The surface this binder covered was a patch of beta strands and adjoining loops on a DUF3168 domain-containing protein from Sphingomonas. It offered exposed hydrophobic side chains mixed with polar ones, along with a glycine-containing loop. The binder was a helical minibinder of 71 residues.

Target sequence: MTDLTGAVQRALFAALSPVGGLPPVYSEVPIGANDLPEYPFTLLGDDQVTEVGGKDASIEEHTVAIHVIYQSTTKLTVRAAQDLVKGALHLQPITAAGAKLSNPTFQSGNLVLMDDGATYVGTQNFKLFAQPAG

Starting binder sequence: DEEELSEDEEYFRELLALARRVAKRRGLDVDEYVRPFARVLEKIENGEASREDYREFGNYLEFVLEHLEAQ

Predicted starting complex, target first:
């Protein structure tokens, strides 16, 4: 009954949105004029879900990608943003109505310069566990 | 240092033991709940677990215990 994926998304949004120094947070790529992304931005990416716990499995394991995406910048700027994301999430409590959530843990990350030679995509994967609150 | 790791390890072992007892009382299989950390359990058995491994697994065990106690 509870939409745990929605709750995880809302909790991550709430945790990242107030972080000074991060680009604005979106759940979808922000498209502006001329059908182009509005750089820079922070993106709540894919959420992969696996059930945990035998017959009474009501815990979901979520692996969520967080992207920071910049154009015409430096690697140092993007890595600083990734450090801010990790600081806000790794072993930090996050909340959303309708769910009990474990503190997320950082799993992996990378930083890629796209073929256009100008767009950096930083990706970090976090794992957390969710269950219905009621 | 070695004393800090020992303290983190001792706390972790107390958490795991408690989770096993609670799961057993409830007729639940604790192995199904700790499966996401099976690799970390192997590292612990081999003496290879880092302080971070214990913290992350402990963080999860606290969540599991809260879940089981709220039933």
């Amino acid at each position: 009954m509870t939409d745990l994926t929605g709750a995880v998304q809302r909790a991550l949004f709430a945790a990242l949105s107030p972080v000074g120094g991060l680009p604005p947070v979106y759940s979808e790529v922000p498209i502006g004029a001329n059908d182009l992304p509005e750089y820079p931005f922070t993106l709540l990416g894919d959420d992969q879900v696996t059930e945990v716990g035998g017959k009474d499995a009501s815990i979901e394991e979520h692996t969520v990608a967080i992207h920071v995406i910049y154009q015409s910048t430096t690697k140092l700027t993007v890595r600083a943003a990734q450090d801010l994301v990790k600081g806000a999430l790794h072993l930090q409590p996050i909340t959303a109505a309708g769910a009990k959530l474990s503190n997320p843990t950082f799993q992996s990350g990378n930083l890629v310069l796209m073929d256009d030679g100008a767009t950096y995509v930083g990706t970090q994967n976090f794992k957390l566990f969710a269950q219905p609150a009621g | 240092d070695e004393e800090e790791l020992s303290e983190d390890e001792e706390y972790f072992r107390e958490l795991l033991a408690l989770a096993r007892r609670v799961a057993k009382r409830r007729g639940l299989d604790v192995d199904e709940y700790v499966r996401p950390f099976a690799r970390v359990l192997e590292k612990i058995e081999n003496g290879e677990a880092s302080r971070e491994d214990y913290r992350e697994f402990g963080n999860y065990l606290e969540f599991v215990l809260e879940h089981l106690e709220a039933q």

All structures and binding effects here came from computation, not experiment. Mutations were always in the binder, and each design was made from and compared with the baseline, meaning the best design so far. The starting sequence was the first baseline.

With glutamate in place of Pro36, the binder was predicted to bind far less tightly. The proline sat in a loop and rested against the target's Val52, Glu61 and Phe129. The mutant could not be placed reliably on the target, but a negative charge would plausibly be unwelcome beside Glu61 and those hydrophobic side chains.

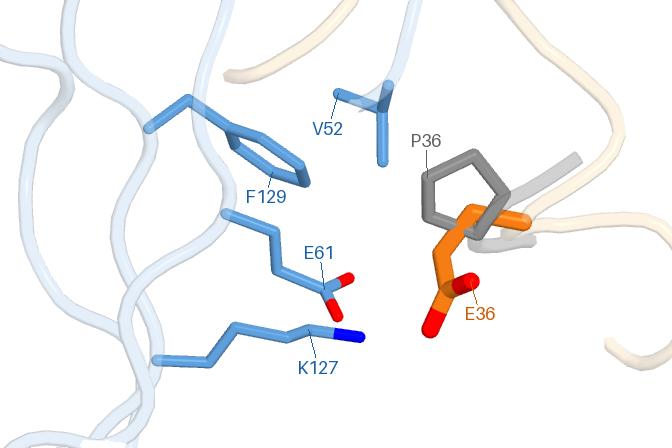
Glutamate in place of Pro36, with the old side chain gray, the new one orange, and target residues Val52, Glu61, Lys127 and Phe129 blue. Throughout, dashed lines are the polar contacts of just the one model drawn; a bond that most other predictions lack is treated as absent in the text.

Relative to the baseline, leucine in place of Glu56 was expected to bind worse. This glutamate, on the binder's fourth helix, had lain against the target's His90 and Thr105. No dependable arrangement emerged for the mutant, so I can only infer that those polar neighbors suited a carboxylate better than a hydrocarbon.

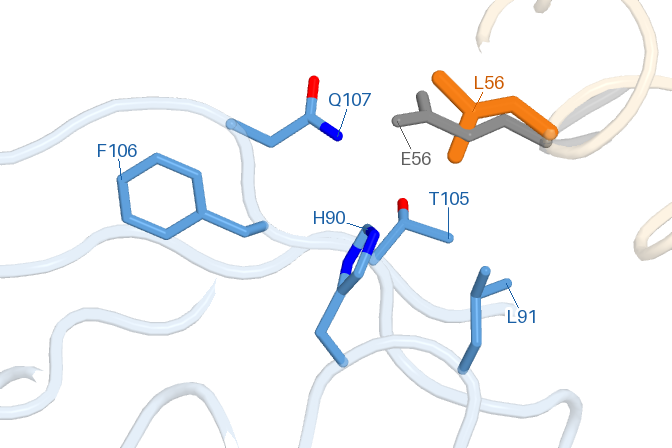
Leucine in place of Glu56, near target His90, Leu91 and Thr105.

With serine in place of Tyr60 and methionine in place of Phe63, predicted binding suffered badly. Both rings had reached from the fourth helix to the target's Phe129, and Phe63 also met Ile59, Lys100 through Ser102, Ala130 and Gln131. The mutant's position was uncertain. Losing so much aromatic surface probably hurt, though neither mutation was tried alone.

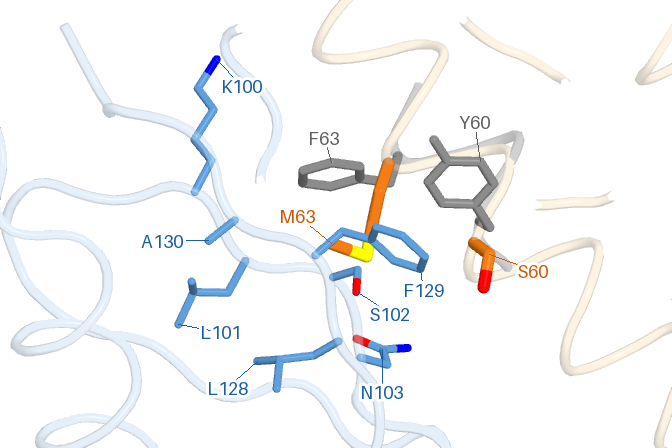
Serine in place of Tyr60 and methionine in place of Phe63, laid onto the baseline's pose near target Ser102 and Phe129.

Histidine in place of Tyr33, together with glutamate in place of Pro36, produced much looser computed binding. Tyr33, on the second helix, had touched the target's Gly53 and Ile59, and the new complex was too uncertain to read. Since Glu36 had been very damaging by itself, this design said little about the histidine.

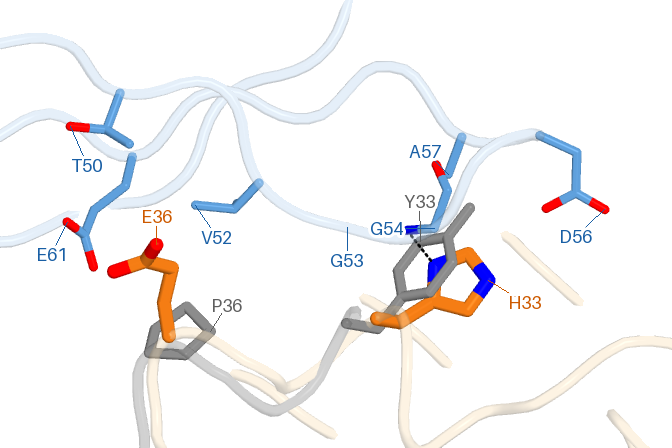
Histidine in place of Tyr33 and glutamate in place of Pro36, near target Val52, Gly53 and Glu61.

The modelled effect of lysine in place of both Leu28 and Glu32 was about neutral. Leu28, in a loop, had only grazed the target's Asp56, and Lys28 found no lasting partner. On the second helix, Lys32 kept contact with target Gly53 but not Gly54, while the binder's Tyr33 slipped off Gly53. Neither original side chain seemed essential, and the baseline stayed.

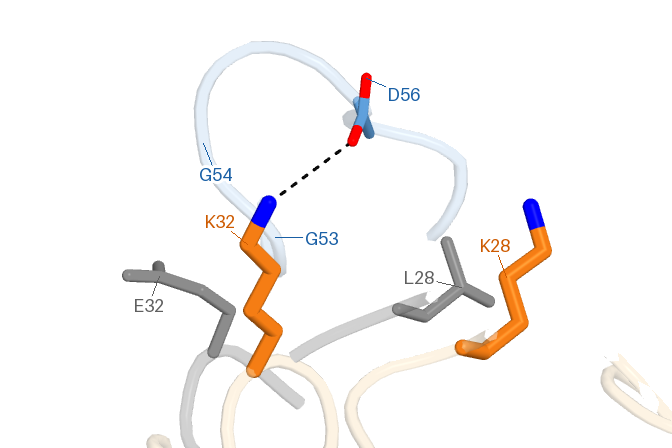
Lysine in place of Leu28 and Glu32, near target Gly53, Gly54 and Asp56.

For tyrosine in place of both Phe63 and His67, the predicted verdict was neutral. Tyr63 retained most of the old packing and hydrogen-bonded to the target's Gln131 and the Lys100 backbone. Farther along the fourth helix, Tyr67 stayed on target Ile59 but traded the histidine's hydrogen bond with Gln131 for one with the Ser58 backbone. Polar groups must shed water to pair up, which may explain why the new bonds brought no gain.

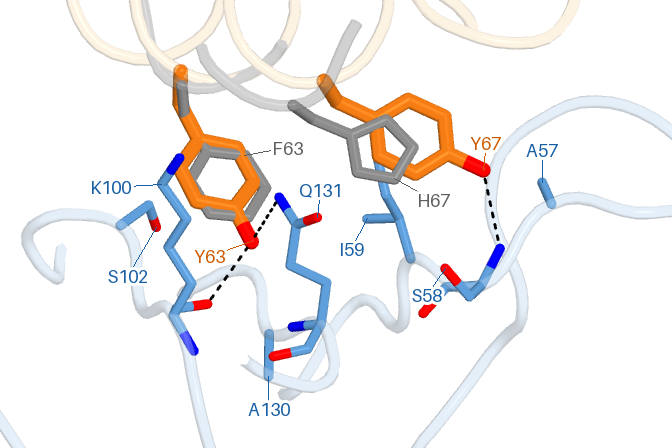
Tyrosine in place of Phe63 and His67, near target Ser58, Ile59, Lys100 and Gln131.

With methionine in place of Phe63 and asparagine in place of His67, the binder was predicted to hold about as tightly. Met63 still covered the target's Ser102 and Phe129 through Gln131, while Asn67 touched Ala57 and preserved the hydrogen bond to Gln131. Both lost target Ile59, perhaps offset by a new hydrogen bond from the binder's Glu56 to Thr105. The pair was not kept, but tolerance of methionine here cast suspicion on Ser60 in the earlier design.

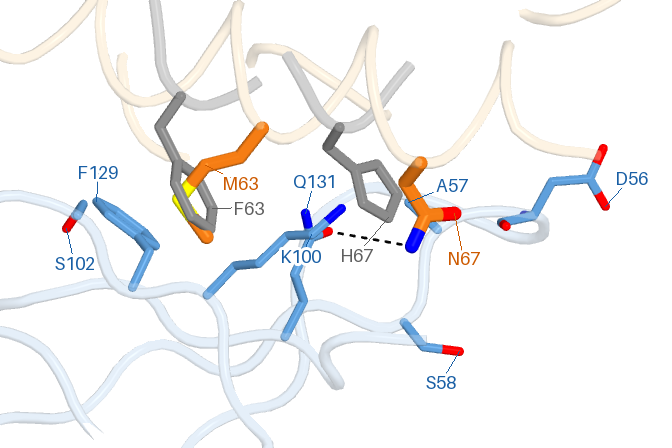
Methionine in place of Phe63 and asparagine in place of His67, near target Ala57, Phe129 and Gln131.

Against the baseline, phenylalanine in place of Tyr33 plus lysine in place of Asn59 was expected to bind far worse. The fourth-helix asparagine had leaned on the target's Leu91 and hydrogen-bonded to both the side chain and backbone of Asn103. Lysine could hardly copy that amide geometry, but Tyr33 also lost its hydroxyl, and with no trustworthy complex the cause stayed open.

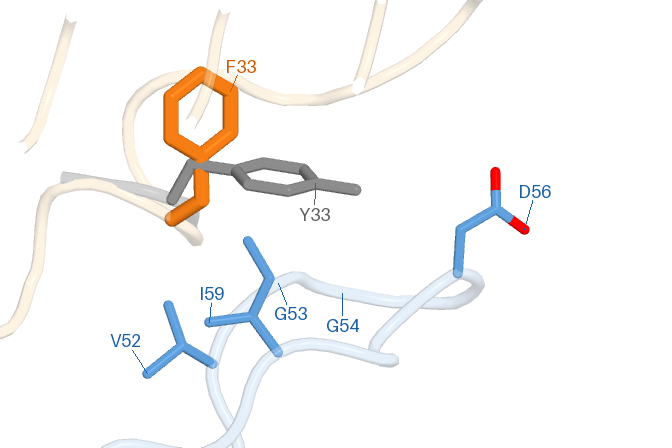
Phenylalanine in place of Tyr33, laid onto the baseline's pose near target Gly53, Gly54 and Ile59.

With tyrosine in place of Phe37, predicted binding improved, and this design became the baseline. Either ring at this loop position lay against the target's Phe129, so the contacts did not explain the gain from the added hydroxyl.

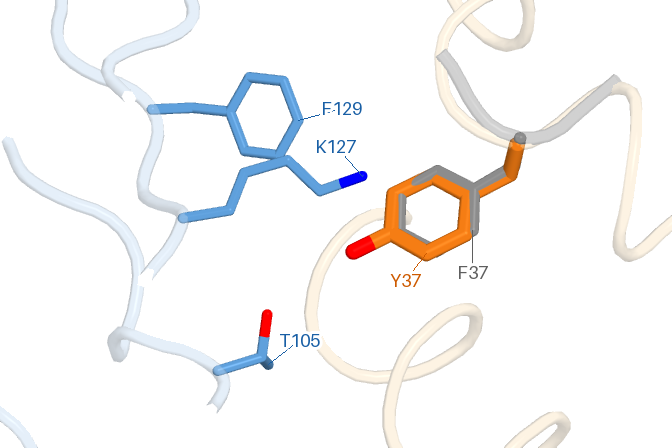
Tyrosine in place of Phe37, near target Thr105, Lys127 and Phe129.

Leucine in place of Val64 and phenylalanine in place of His67 produced much tighter computed binding, and both were carried forward with Tyr37. Val64 had made no consistent contact, and Leu64 just brushed the target's Ile59. Phe67 gave up the hydrogen bond to target Gln131 but spread across Ala57, Ser58, Ile59 and Gln131. The binder's Tyr33 and Gln71 also reached Ala57, the tyrosine hydrogen-bonding to its backbone. Better hydrophobic cover from the fourth helix was a likely reason, with the credit belonging to the pair.

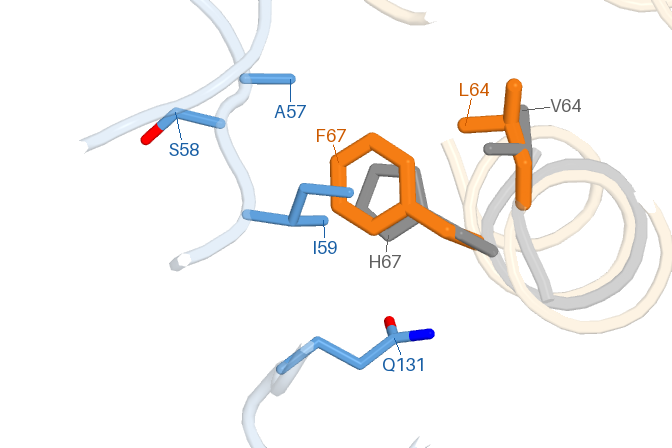
Leucine in place of Val64 and phenylalanine in place of His67, near target Ala57, Ser58, Ile59 and Gln131.

The modelled effect of histidine in place of Asn59 was detrimental. His59 still touched the target's Leu91 and hydrogen-bonded to Asn103, but no longer nestled against that residue or bonded to its backbone. The binder's Tyr33 and Phe67 also lost contacts around target Ala57. The compact amide apparently fitted Asn103 better, consistent with the earlier design containing Lys59.

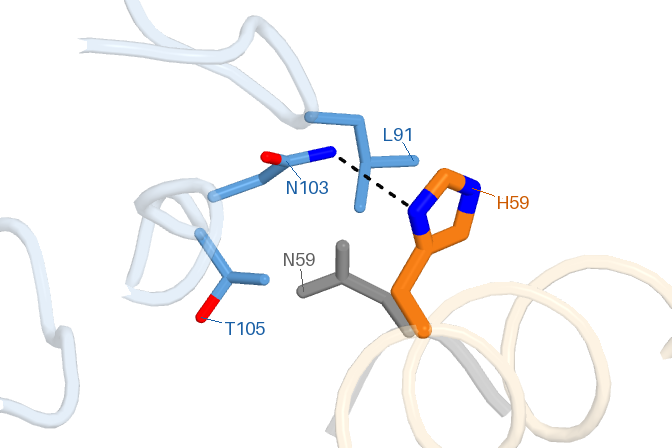
Histidine in place of Asn59, near target Leu91, Asn103 and Thr105.

For alanine in place of Glu32 and glutamate in place of Ala70, the predicted verdict was neutral. Position 32 hydrogen-bonded to the target's Gly53 backbone to backbone, which alanine could do too. Glu70, at the end of the fourth helix, gained a salt bridge to target Lys100, while the binder's Tyr33 and Gln71 lost packing against Ala57. These changes may have cancelled, and neither mutation was kept.

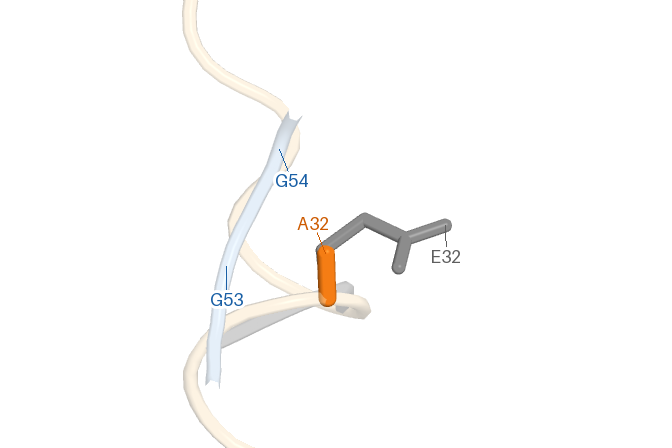
Alanine in place of Glu32, near target Gly53 and Gly54.

With isoleucine in place of Val30 and glutamate in place of Ala70, the binder was predicted to bind less tightly. The salt bridge to target Lys100 formed again, and neither residue at position 30 engaged the target steadily. However, the binder's Tyr33 lost its hold on Ala57, and its Glu52 lost a hydrogen bond to His90. Extra bulk may have shifted the second helix, although isoleucine was never tried alone.

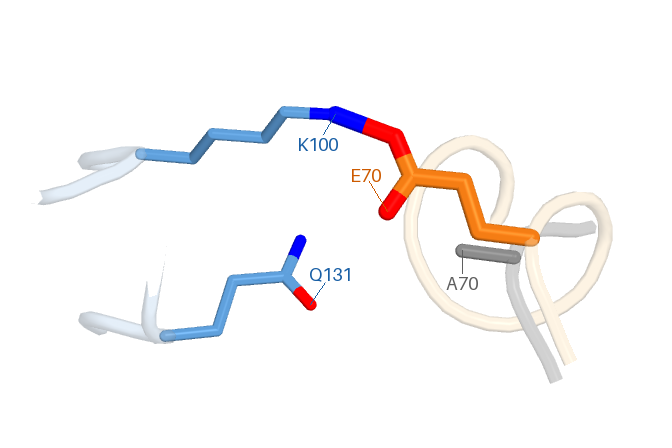
Glutamate in place of Ala70, near target Lys100 and Gln131.

Relative to the baseline, serine in place of Tyr33 with arginine in place of Tyr60 was expected to bind far worse. Tyr33 had by now been hydrogen-bonding to the target backbone at Gly54 and Ala57, while Tyr60 covered Ile59 and Phe129. The mutant found no convincing placement. Serine was probably too short to span the loop, or arginine ill suited to the hydrophobic patch, or both.

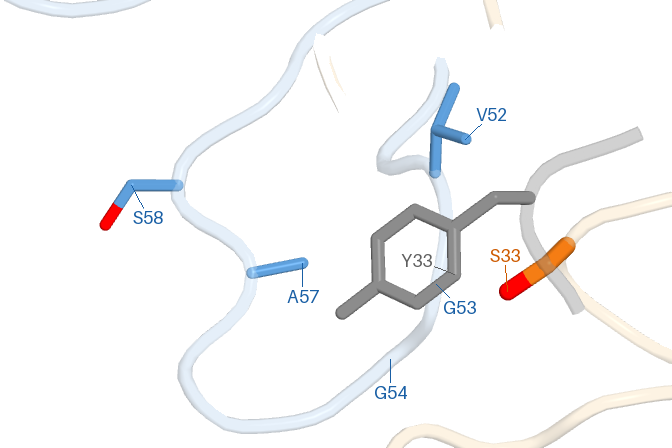
Serine in place of Tyr33, near target Gly53, Gly54 and Ala57.

With alanine in place of Pro36 and glutamate in place of Arg55, computed binding suffered greatly. Ala36 lost the target's Val52 and only skimmed Glu61, Lys127 and Phe129. On the fourth helix, Glu55 scarcely reached target Leu91, where the arginine had rested, and the binder's Glu52 lost its bond to His90. Proline's packing and rigidity may have been missed again, though the charge reversal could have contributed.

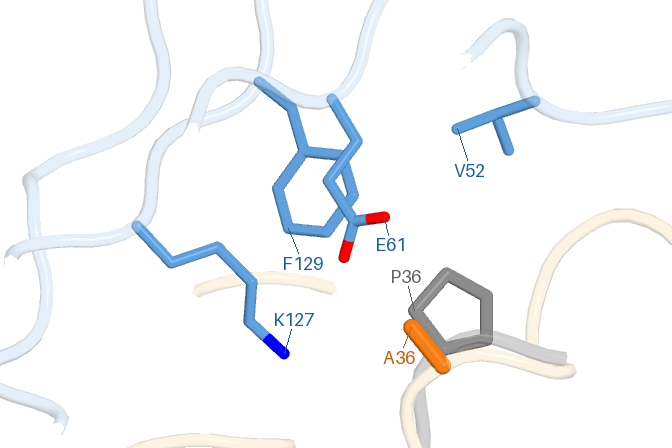
Alanine in place of Pro36, near target Val52, Glu61, Lys127 and Phe129.

Leucine in place of Arg55 and aspartate in place of Glu66 produced roughly equivalent predicted binding, so the baseline stood. Leu55 made only glancing contact with the target's Leu91. On the same helix, Asp66 formed a salt bridge to target Lys100, which Glu66 had hardly reached. The binder's Tyr33 and Phe67 lost the same contacts as in the His59 design, hinting that the trouble there had lain at target Asn103.

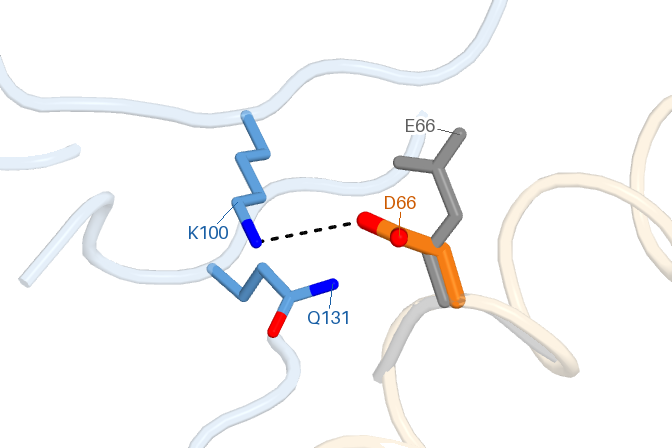
Aspartate in place of Glu66, near target Lys100 and Gln131.

The modelled effect of glutamate in place of Arg39 was about neutral, and it was not kept. Neither side chain at this third-helix position made lasting contact with the target, which probably explained why even a charge reversal mattered little.

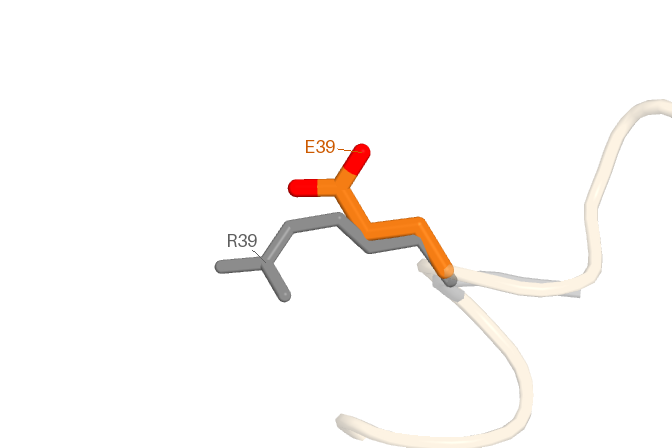
Glutamate in place of Arg39, with no target residue close enough to be drawn.

The best design overall carried tyrosine in place of Phe37, leucine in place of Val64 and phenylalanine in place of His67. It was predicted to bind far better than the start, with a confidently modelled interface.

Final binder sequence: DEEELSEDEEYFRELLALARRVAKRRGLDVDEYVRPYARVLEKIENGEASREDYREFGNYLEFLLEFLEAQ

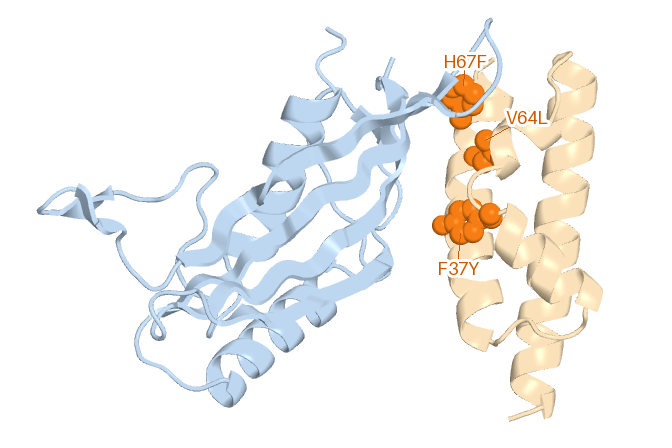
The whole final complex, with the target pale blue, the binder pale orange and the side chains that differ from the start as orange spheres.

Taken together, the predictions favored a binder that covered the target's Phe129 and Ile59 with rings: Pro36, Tyr37, Tyr60, Phe63 and Phe67. Tyrosine did better than phenylalanine at position 37, and the largest gain came from hydrophobic Leu64 and Phe67 together. Position 63 accepted tyrosine or methionine, at least alongside changes at 67. Around that center, the favored binder kept Tyr33 against the target's Gly53 to Ala57 loop, a small amide at position 59 for target Asn103, and glutamate at position 56 beside target His90 and Thr105.

The predictions argued against glutamate at binder position 36, leucine at 56 and histidine at 59. Every design that replaced Pro36, Tyr33 or Tyr60 fared far worse, although the tyrosines were only changed alongside other mutations. Designs that added a salt bridge to target Lys100, or altered charges at the binder's periphery, brought no predicted gain.